Mutating a nanobody against thioredoxin H-type

The target is thioredoxin H-type from Morella rubra: MGVIVVSTEKAWKEQLQRAKSAKTPTLVEFFCHSWGSASSDAVPVVAELASKYADATFLKVNLDVDVLMAVAEEWAVTATPSFFFLKEGNIVAKVAGSEATKLREAADKHLLVPGISRRYNVIRSHN

The starting nanobody, numbered sequentially along its chain, is: QVQLVESGGGSVQAGGSLRLSCAASGYTSRIRSMGWFRQAPGKEREGVAALFVKGTFTYYADSVKGRFTVSLDNAKNTVYLQMNSLKPEDTALYYCAAKLSSKDRDNPDSGELYWGQGTQVTVSA

The predicted pose of the binder on its target:
Amino acid sequence: MGVIVVSTEKAWKEQLQRAKSAKTPTLVEFFCHSWGSASSDAVPVVAELASKYADATFLKVNLDVDVLMAVAEEWAVTATPSFFFLKEGNIVAKVAGSEATKLREAADKHLLVPGISRRYNVIRSHN
Amino acid sequence: QVQLVESGGGSVQAGGSLRLSCAASGYTSRIRSMGWFRQAPGKEREGVAALFVKGTFTYYADSVKGRFTVSLDNAKNTVYLQMNSLKPEDTALYYCAAKLSSKDRDNPDSGELYWGQGTQVTVSA
Repeated sequence: MGVIVVSTEKAWKEQLQRAKSAKTPTLVEFFCHSWGSASSDAVPVVAELASKYADATFLKVNLDVDVLMAVAEEWAVTATPSFFFLKEGNIVAKVAGSEATKLREAADKHLLVPGISRRYNVIRSHN
Repeated sequence: QVQLVESGGGSVQAGGSLRLSCAASGYTSRIRSMGWFRQAPGKEREGVAALFVKGTFTYYADSVKGRFTVSLDNAKNTVYLQMNSLKPEDTALYYCAAKLSSKDRDNPDSGELYWGQGTQVTVSA
């Protein structure tokens, strides 16, 4: 599985910078380890997506850590789980809750690495 | 040193409602989050619902989402669990829990969980 659990501020900063520099599409999930890490319906869906989109970065951010809670508050998170899709450090989509259909649809749109699908980026490929 | 006292458990028919209360005393200024776990016979203890004292974050298990609501009265240091549309599957011993802030920067997830004694909820078909 390519899911990275982030439990420190250092890991958070390093993973975001790595994904931004590599321009890899990124899924960020906010979760609370102490309260419900073992039983979310999202867990198998995220594992499926991490396998399908092996070149994307998958981060699972633990809100038991205060500085990571502050990040979630800045991103207007009010419930867990919450999912954010990032490209080059920018939020491009949000999915609240663990609804598998919505999560898969957003992943199919936002986690494709350029050059795997040949449909839209022909002009960008010329440059 | 945090003490948690639950109340409000009991028996109800399916479709009914109950409200659990958990009053906290002791080092309450250090409470970071409060919430509820449950354990049915023969099953592992599972998280049900929680909230963070600072901010507006909540957690709900998928099995209770839309039926249960967790809330906090800060003035009384009391967390509540409103349980609506109860099902026989909700039958369990319900525990209040509180997590204190950790001062250990090298192990920030090390804050202690404190537990109440549990209150029984029984839902008959």

Nothing here is measured in a lab; every structure and outcome is a computer prediction.

The first step makes Phe57→Ile in CDR2 and Asn107→Asp in CDR3, and predicted affinity is higher. Phe57 lies against the target's Leu63, Met69, Ala72, Glu73 and Val77. The smaller, branched Ile keeps Met69 and Val77 and adds Thr78, perhaps fitting this largely nonpolar patch more comfortably. Position 107 has no lasting contact before or after, though its share of the gain is unknown. Both mutations are carried forward.

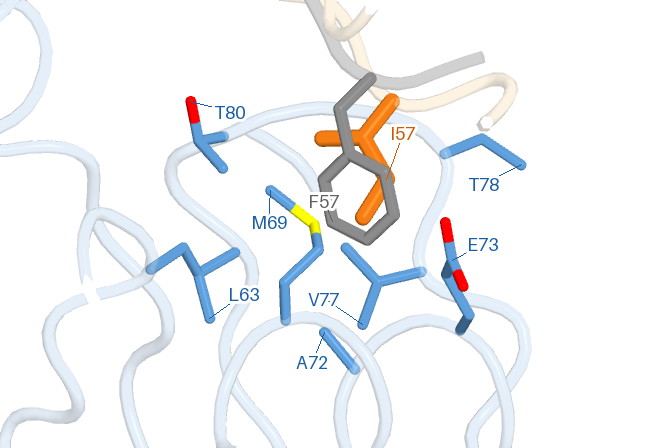
Phe57→Ile near the target's Met69, Val77 and Thr78, with the old side chain gray, the new one orange and target residues blue. Dashes in these pictures mark polar contacts in a single prediction; the description keeps to bonds found in a majority of the models.

Step two pairs Arg32→Asn in CDR1 with Thr58→Val in CDR2. Predicted binding is about the same, so neither is kept. Arg32 forms a salt bridge with the target's Asp66 and hydrogen bonds to the backbone of Leu63 and Asp64, whereas Asn only hydrogen bonds to Asp66. Val58 preserves the backbone pairing with the target's Thr78 and Thr80, which needs no particular side chain, and also touches Ala79.

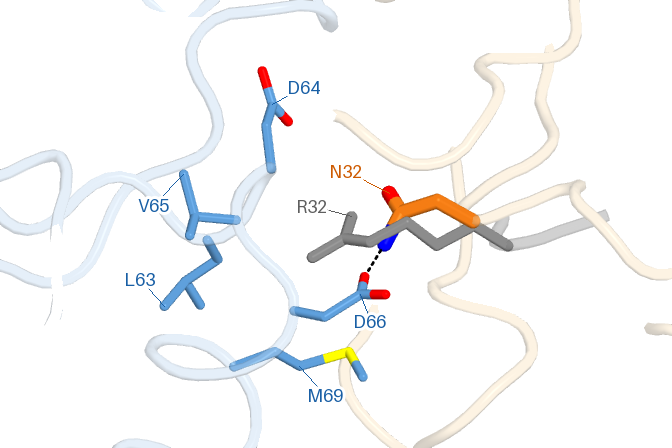
Arg32→Asn beside the target's Leu63, Asp64 and Asp66.

With Ala50→Val and Ile57→Gln, both in CDR2, step three gives much weaker predicted binding, and the pair is dropped. Val50 still touches the target's Trp35, while Gln57 leaves Val77 and Thr78 to hydrogen bond with Glu73. The nanobody shifts, and its Thr58 loses the backbone pairing. Either extra bulk against Trp35 or a polar group on a nonpolar patch could be responsible.

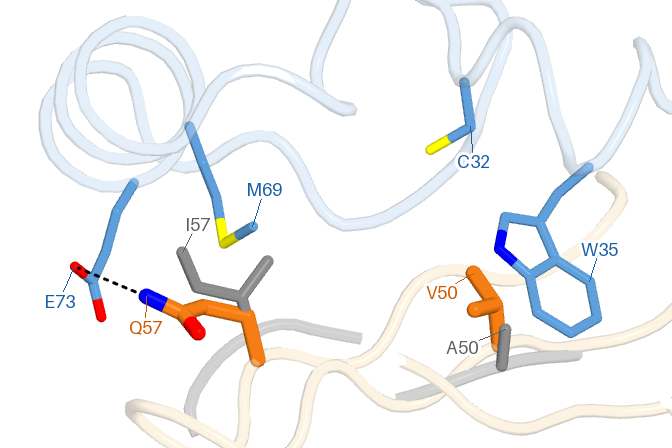
Ala50→Val and Ile57→Gln near the target's Trp35, Met69 and Glu73, with the old binder laid onto the new pose.

Step four, Arg32→Gly with Thr56→Gly in CDR2, leaves predicted affinity essentially unchanged and is not adopted. Gly32 gives up all of the arginine's contacts, while position 56 only grazes the target either way. The binder's Phe52 now reaches the target's Trp35, and its Ile57 reaches Leu63. These gains may compensate, or the salt bridge may be worth little, as is common where water competes for the charges.

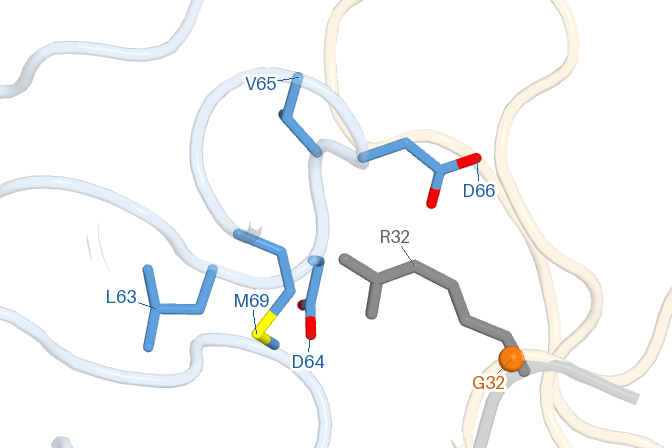
Arg32→Gly near the target's Leu63, Asp64 and Asp66.

Gly55→Tyr and Tyr59→Arg, both in CDR2, make up step five, which comes out behind in the prediction and is discarded. Tyr55 adds packing on the target's Met69, Ala70 and Glu73. Tyr59, however, had rested on the target's Trp35 and hydrogen bonded to the backbone of Ala38, and Arg touches only Cys32. Losing the ring beside Trp35 is a plausible cost, though Tyr55 may contribute.

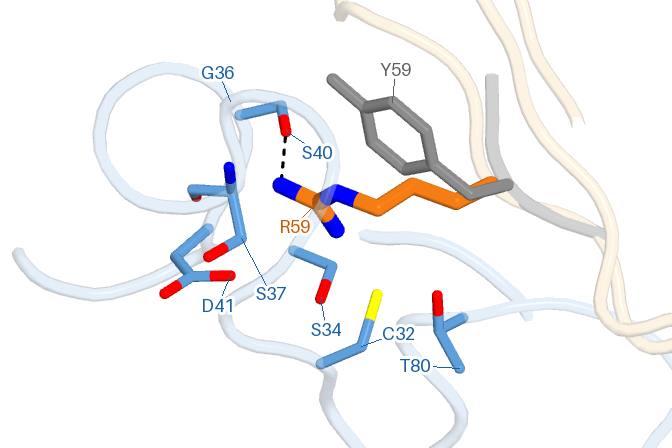
Tyr59→Arg near the target's Cys32, Gly36 and Ser37.

In step six, Arg32→Lys and Lys54→Met in CDR2 make no clear difference to predicted binding, and the best design so far stands. Lys32 lies against the target's Asp66 and Met69 without the arginine's salt bridge or hydrogen bonds, so keeping a charge does not guarantee keeping its interactions. Position 54 just brushes the target's Glu73 as either residue.

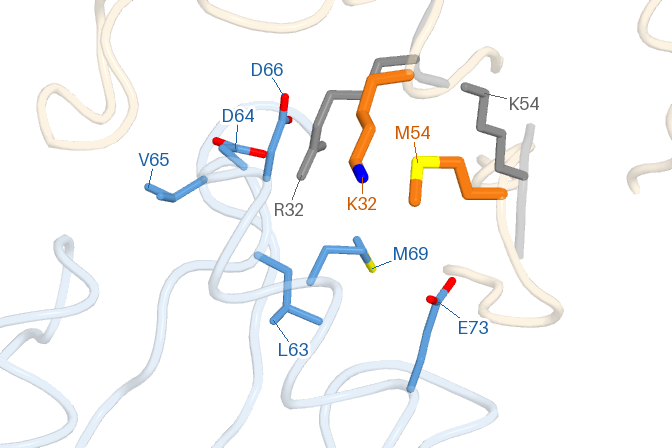
Arg32→Lys and Lys54→Met near the target's Asp66, Met69 and Glu73.

Step seven combines Thr58→Ile with Tyr59→His. The prediction is roughly level, and neither is retained. Ile58 maintains the backbone pairing with the target's Thr78 and Thr80. His59 still packs on Trp35, and replaces the tyrosine's hydrogen bond to Ala38 with bonds to Ser37, Thr80 and the Trp35 backbone. A ring with polar atoms appears able to stand in for tyrosine here.

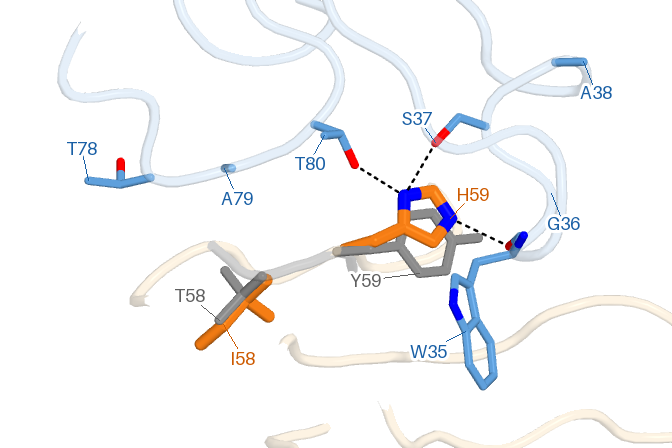
Thr58→Ile and Tyr59→His among the target's Trp35, Ser37, Thr78 and Thr80.

For step eight, Phe52→Ile in CDR2 and Pro108→Trp in CDR3, predicted affinity hardly moves, so both are set aside. Ile52 keeps the phenylalanine's contacts with the target's Cys32 and Met69 and adds Trp35, suggesting that an aliphatic group can serve here. Trp108 extends the proline's contact with the target's Ser7 to His33 and Asn62. Touching more of the target brings no net benefit in this case.

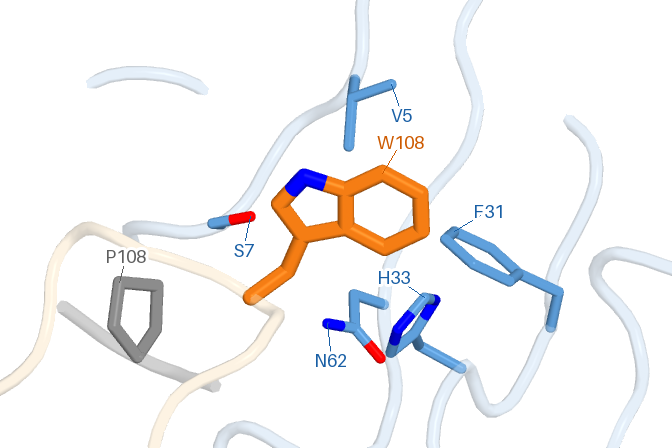
Pro108→Trp near the target's Ser7, His33 and Asn62, with the old binder laid onto the new pose.

Step nine introduces Thr56→Ser and, in CDR3, Leu113→Phe, and predicted binding is stronger. Leu113 touches the target's Trp35, while the broader Phe covers both Trp35 and Ser34. The binder's Tyr59 also gains a hydrogen bond to the Trp35 backbone and packs on Gly36. Since position 56 remains at the fringe, fuller enclosure of the tryptophan is the likelier explanation, although the mutations are not tested apart. Both join the best design so far.

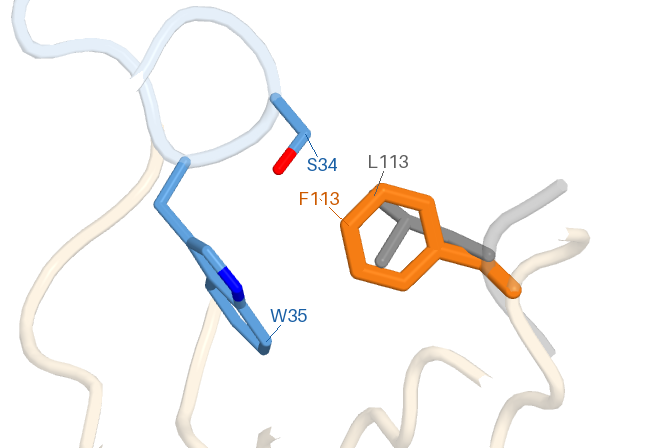
Leu113→Phe against the target's Ser34 and Trp35.

Step ten makes Ser33→Ala in CDR1 and Lys54→Asn. Predicted affinity is similar, and the pair is not kept. Ala33 still packs on the target's Trp35 but cannot make the serine's hydrogen bond, a loss perhaps offset by a new one from the backbone of the binder's Trp36. Asn54 loses the lysine's faint contact with the target's Glu73. The binder's Arg32 also lets go of its salt bridge, again without an overall penalty.

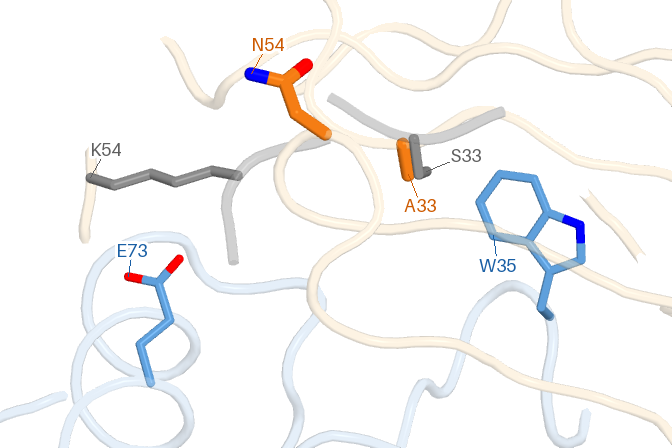
Ser33→Ala and Lys54→Asn near the target's Trp35 and Glu73.

Tyr59→Arg returns in step eleven, alongside Phe113→Met, and predicted affinity is lower. Arg59 touches the target's Cys32 and Ser39 in place of Trp35, Gly36 and Ser37, while Met113 only skims Ser34. Both positions thus lose hold of Trp35, which probably explains the decline, though their separate costs are unknown. The binder keeps Tyr59 and Phe113.

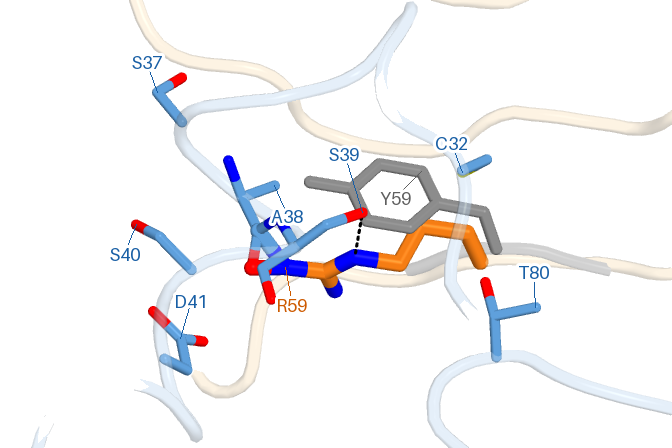
Tyr59→Arg near the target's Cys32, Ser37 and Ser39.

Step twelve, Tyr59→Trp with Phe113→Arg, gives weaker predicted binding and is rejected. Trp59 retains packing on the target's Trp35, Gly36 and Ser37, adds Cys32, and hydrogen bonds to Ser37 instead of the Trp35 backbone. Arg113 trades the phenylalanine's packing for a hydrogen bond to the backbone of the target's Ser34. Uncovering Trp35 on that side seems the likelier cause, but the larger ring at 59 may also matter.

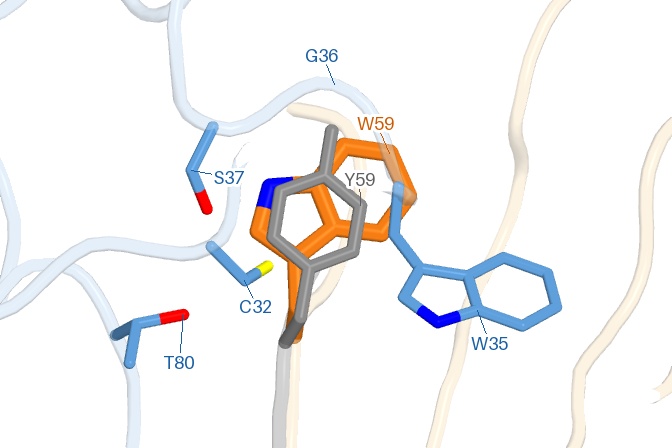
Tyr59→Trp beside the target's Cys32, Trp35, Gly36 and Ser37.

With Ser29→Asp in CDR1 and Gly55→Asn, step thirteen comes out ahead in the prediction. Gly55 offers the target's Glu73 only a backbone hydrogen bond, whereas Asn both hydrogen bonds to it and packs against it. The binder's neighboring Lys54 now forms a salt bridge with the same glutamate. An amide and a positive charge are natural partners for a carboxylate, which may explain the gain. Position 29 makes no lasting contact as either residue, but an indirect effect remains possible. Both mutations are carried forward.

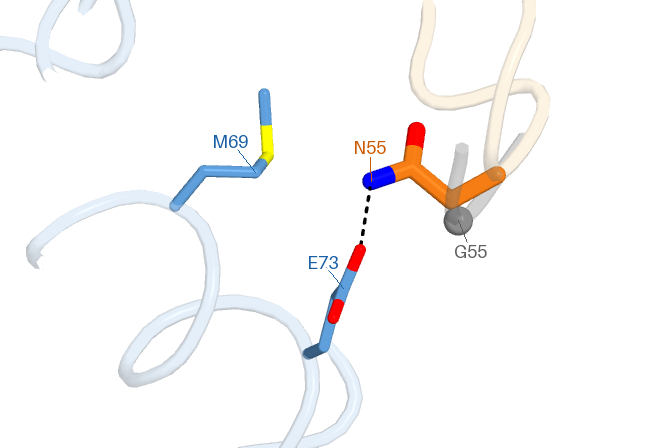
Gly55→Asn near the target's Met69 and Glu73.

Step fourteen applies Arg32→Gly and Asn55→Gly, and predicted binding is weaker, so both are dropped. Gly32 forfeits salt bridges to the target's Asp64 and Asp66 and a hydrogen bond to the Leu63 backbone. Gly55 is left with just a backbone bond to Glu73. Because Gly32 is tolerated in step four, the loss of Asn55 is the stronger suspect, though the arginine may matter more in this design.

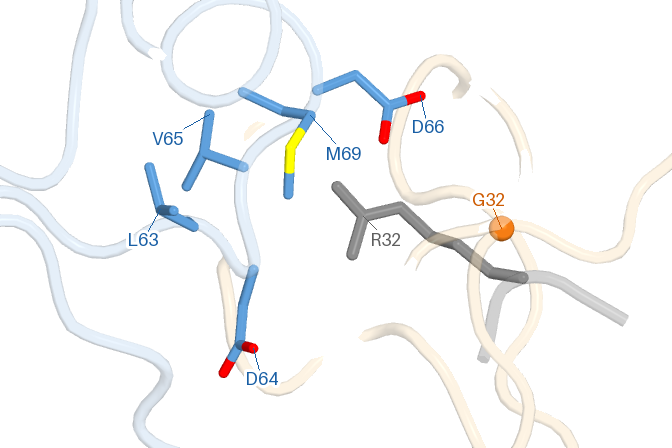
Arg32→Gly beside the target's Leu63, Asp64 and Asp66.

In step fifteen, Asn55→Arg and Tyr59→Phe make predicted affinity much lower, and neither is kept. Arg55 touches the target's Met69 and forms a salt bridge with Glu73, but the binder's Lys54 loses its own, so one ion pair merely replaces another. Phe59, lacking the hydroxyl, stays on the target's Trp35 and Gly36 but loses Cys32 and Ser37. Either mutation could be responsible, and these modest contact changes do not fully explain so large a fall.

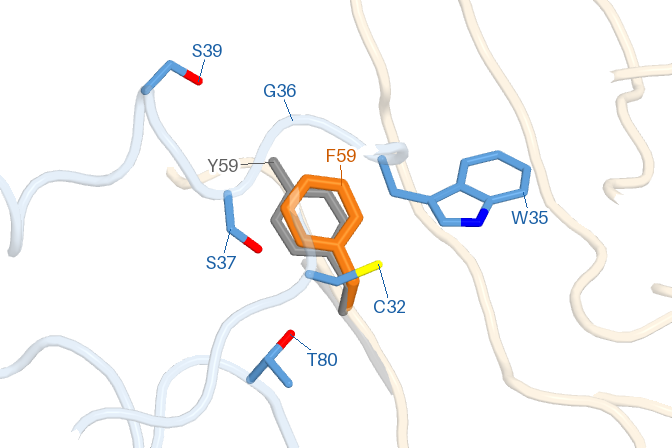
Tyr59→Phe near the target's Cys32, Trp35, Gly36 and Ser37.

The best design overall comes from step thirteen and carries Ser29→Asp, Gly55→Asn, Thr56→Ser, Phe57→Ile, Asn107→Asp and Leu113→Phe. Its predicted binding is much stronger than the starting nanobody's, and its interface is modelled with confidence.

Its sequence is: QVQLVESGGGSVQAGGSLRLSCAASGYTDRIRSMGWFRQAPGKEREGVAALFVKNSITYYADSVKGRFTVSLDNAKNTVYLQMNSLKPEDTALYYCAAKLSSKDRDDPDSGEFYWGQGTQVTVSA

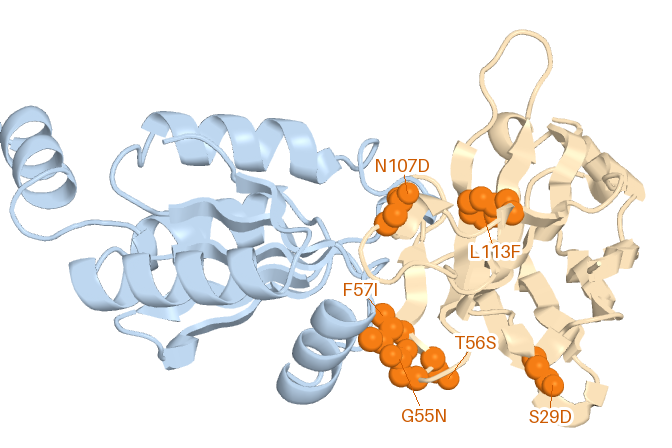
The final complex, with the target pale blue, the binder pale orange and side chains that differ from the start as orange spheres.

The predictions favor a binder that encloses the target's Trp35, here with small residues at 33, 50 and 97 and aromatic rings at 37, 59 and 113. Phe is the favored choice at 113, and Tyr at 59, where His also appears tolerated. Along CDR2, they favor nonpolar side chains at 52 and 57, facing the target's Met69 and Val77, with position 58 paired through its backbone to Thr78 and Thr80. The target's Glu73 seems best served by Asn55 with Lys54 beside it. Arg32 complements the target's Asp64 and Asp66, but is often replaceable.

The predictions argue against taking rings away from Trp35, disturbing the backbone pairing, or placing long or bulky side chains at 55. Designs with Arg, Trp or Phe at 59, or with Val50 and Gln57 together, also fall behind. Since every step changes two residues, these preferences for individual positions remain inferences.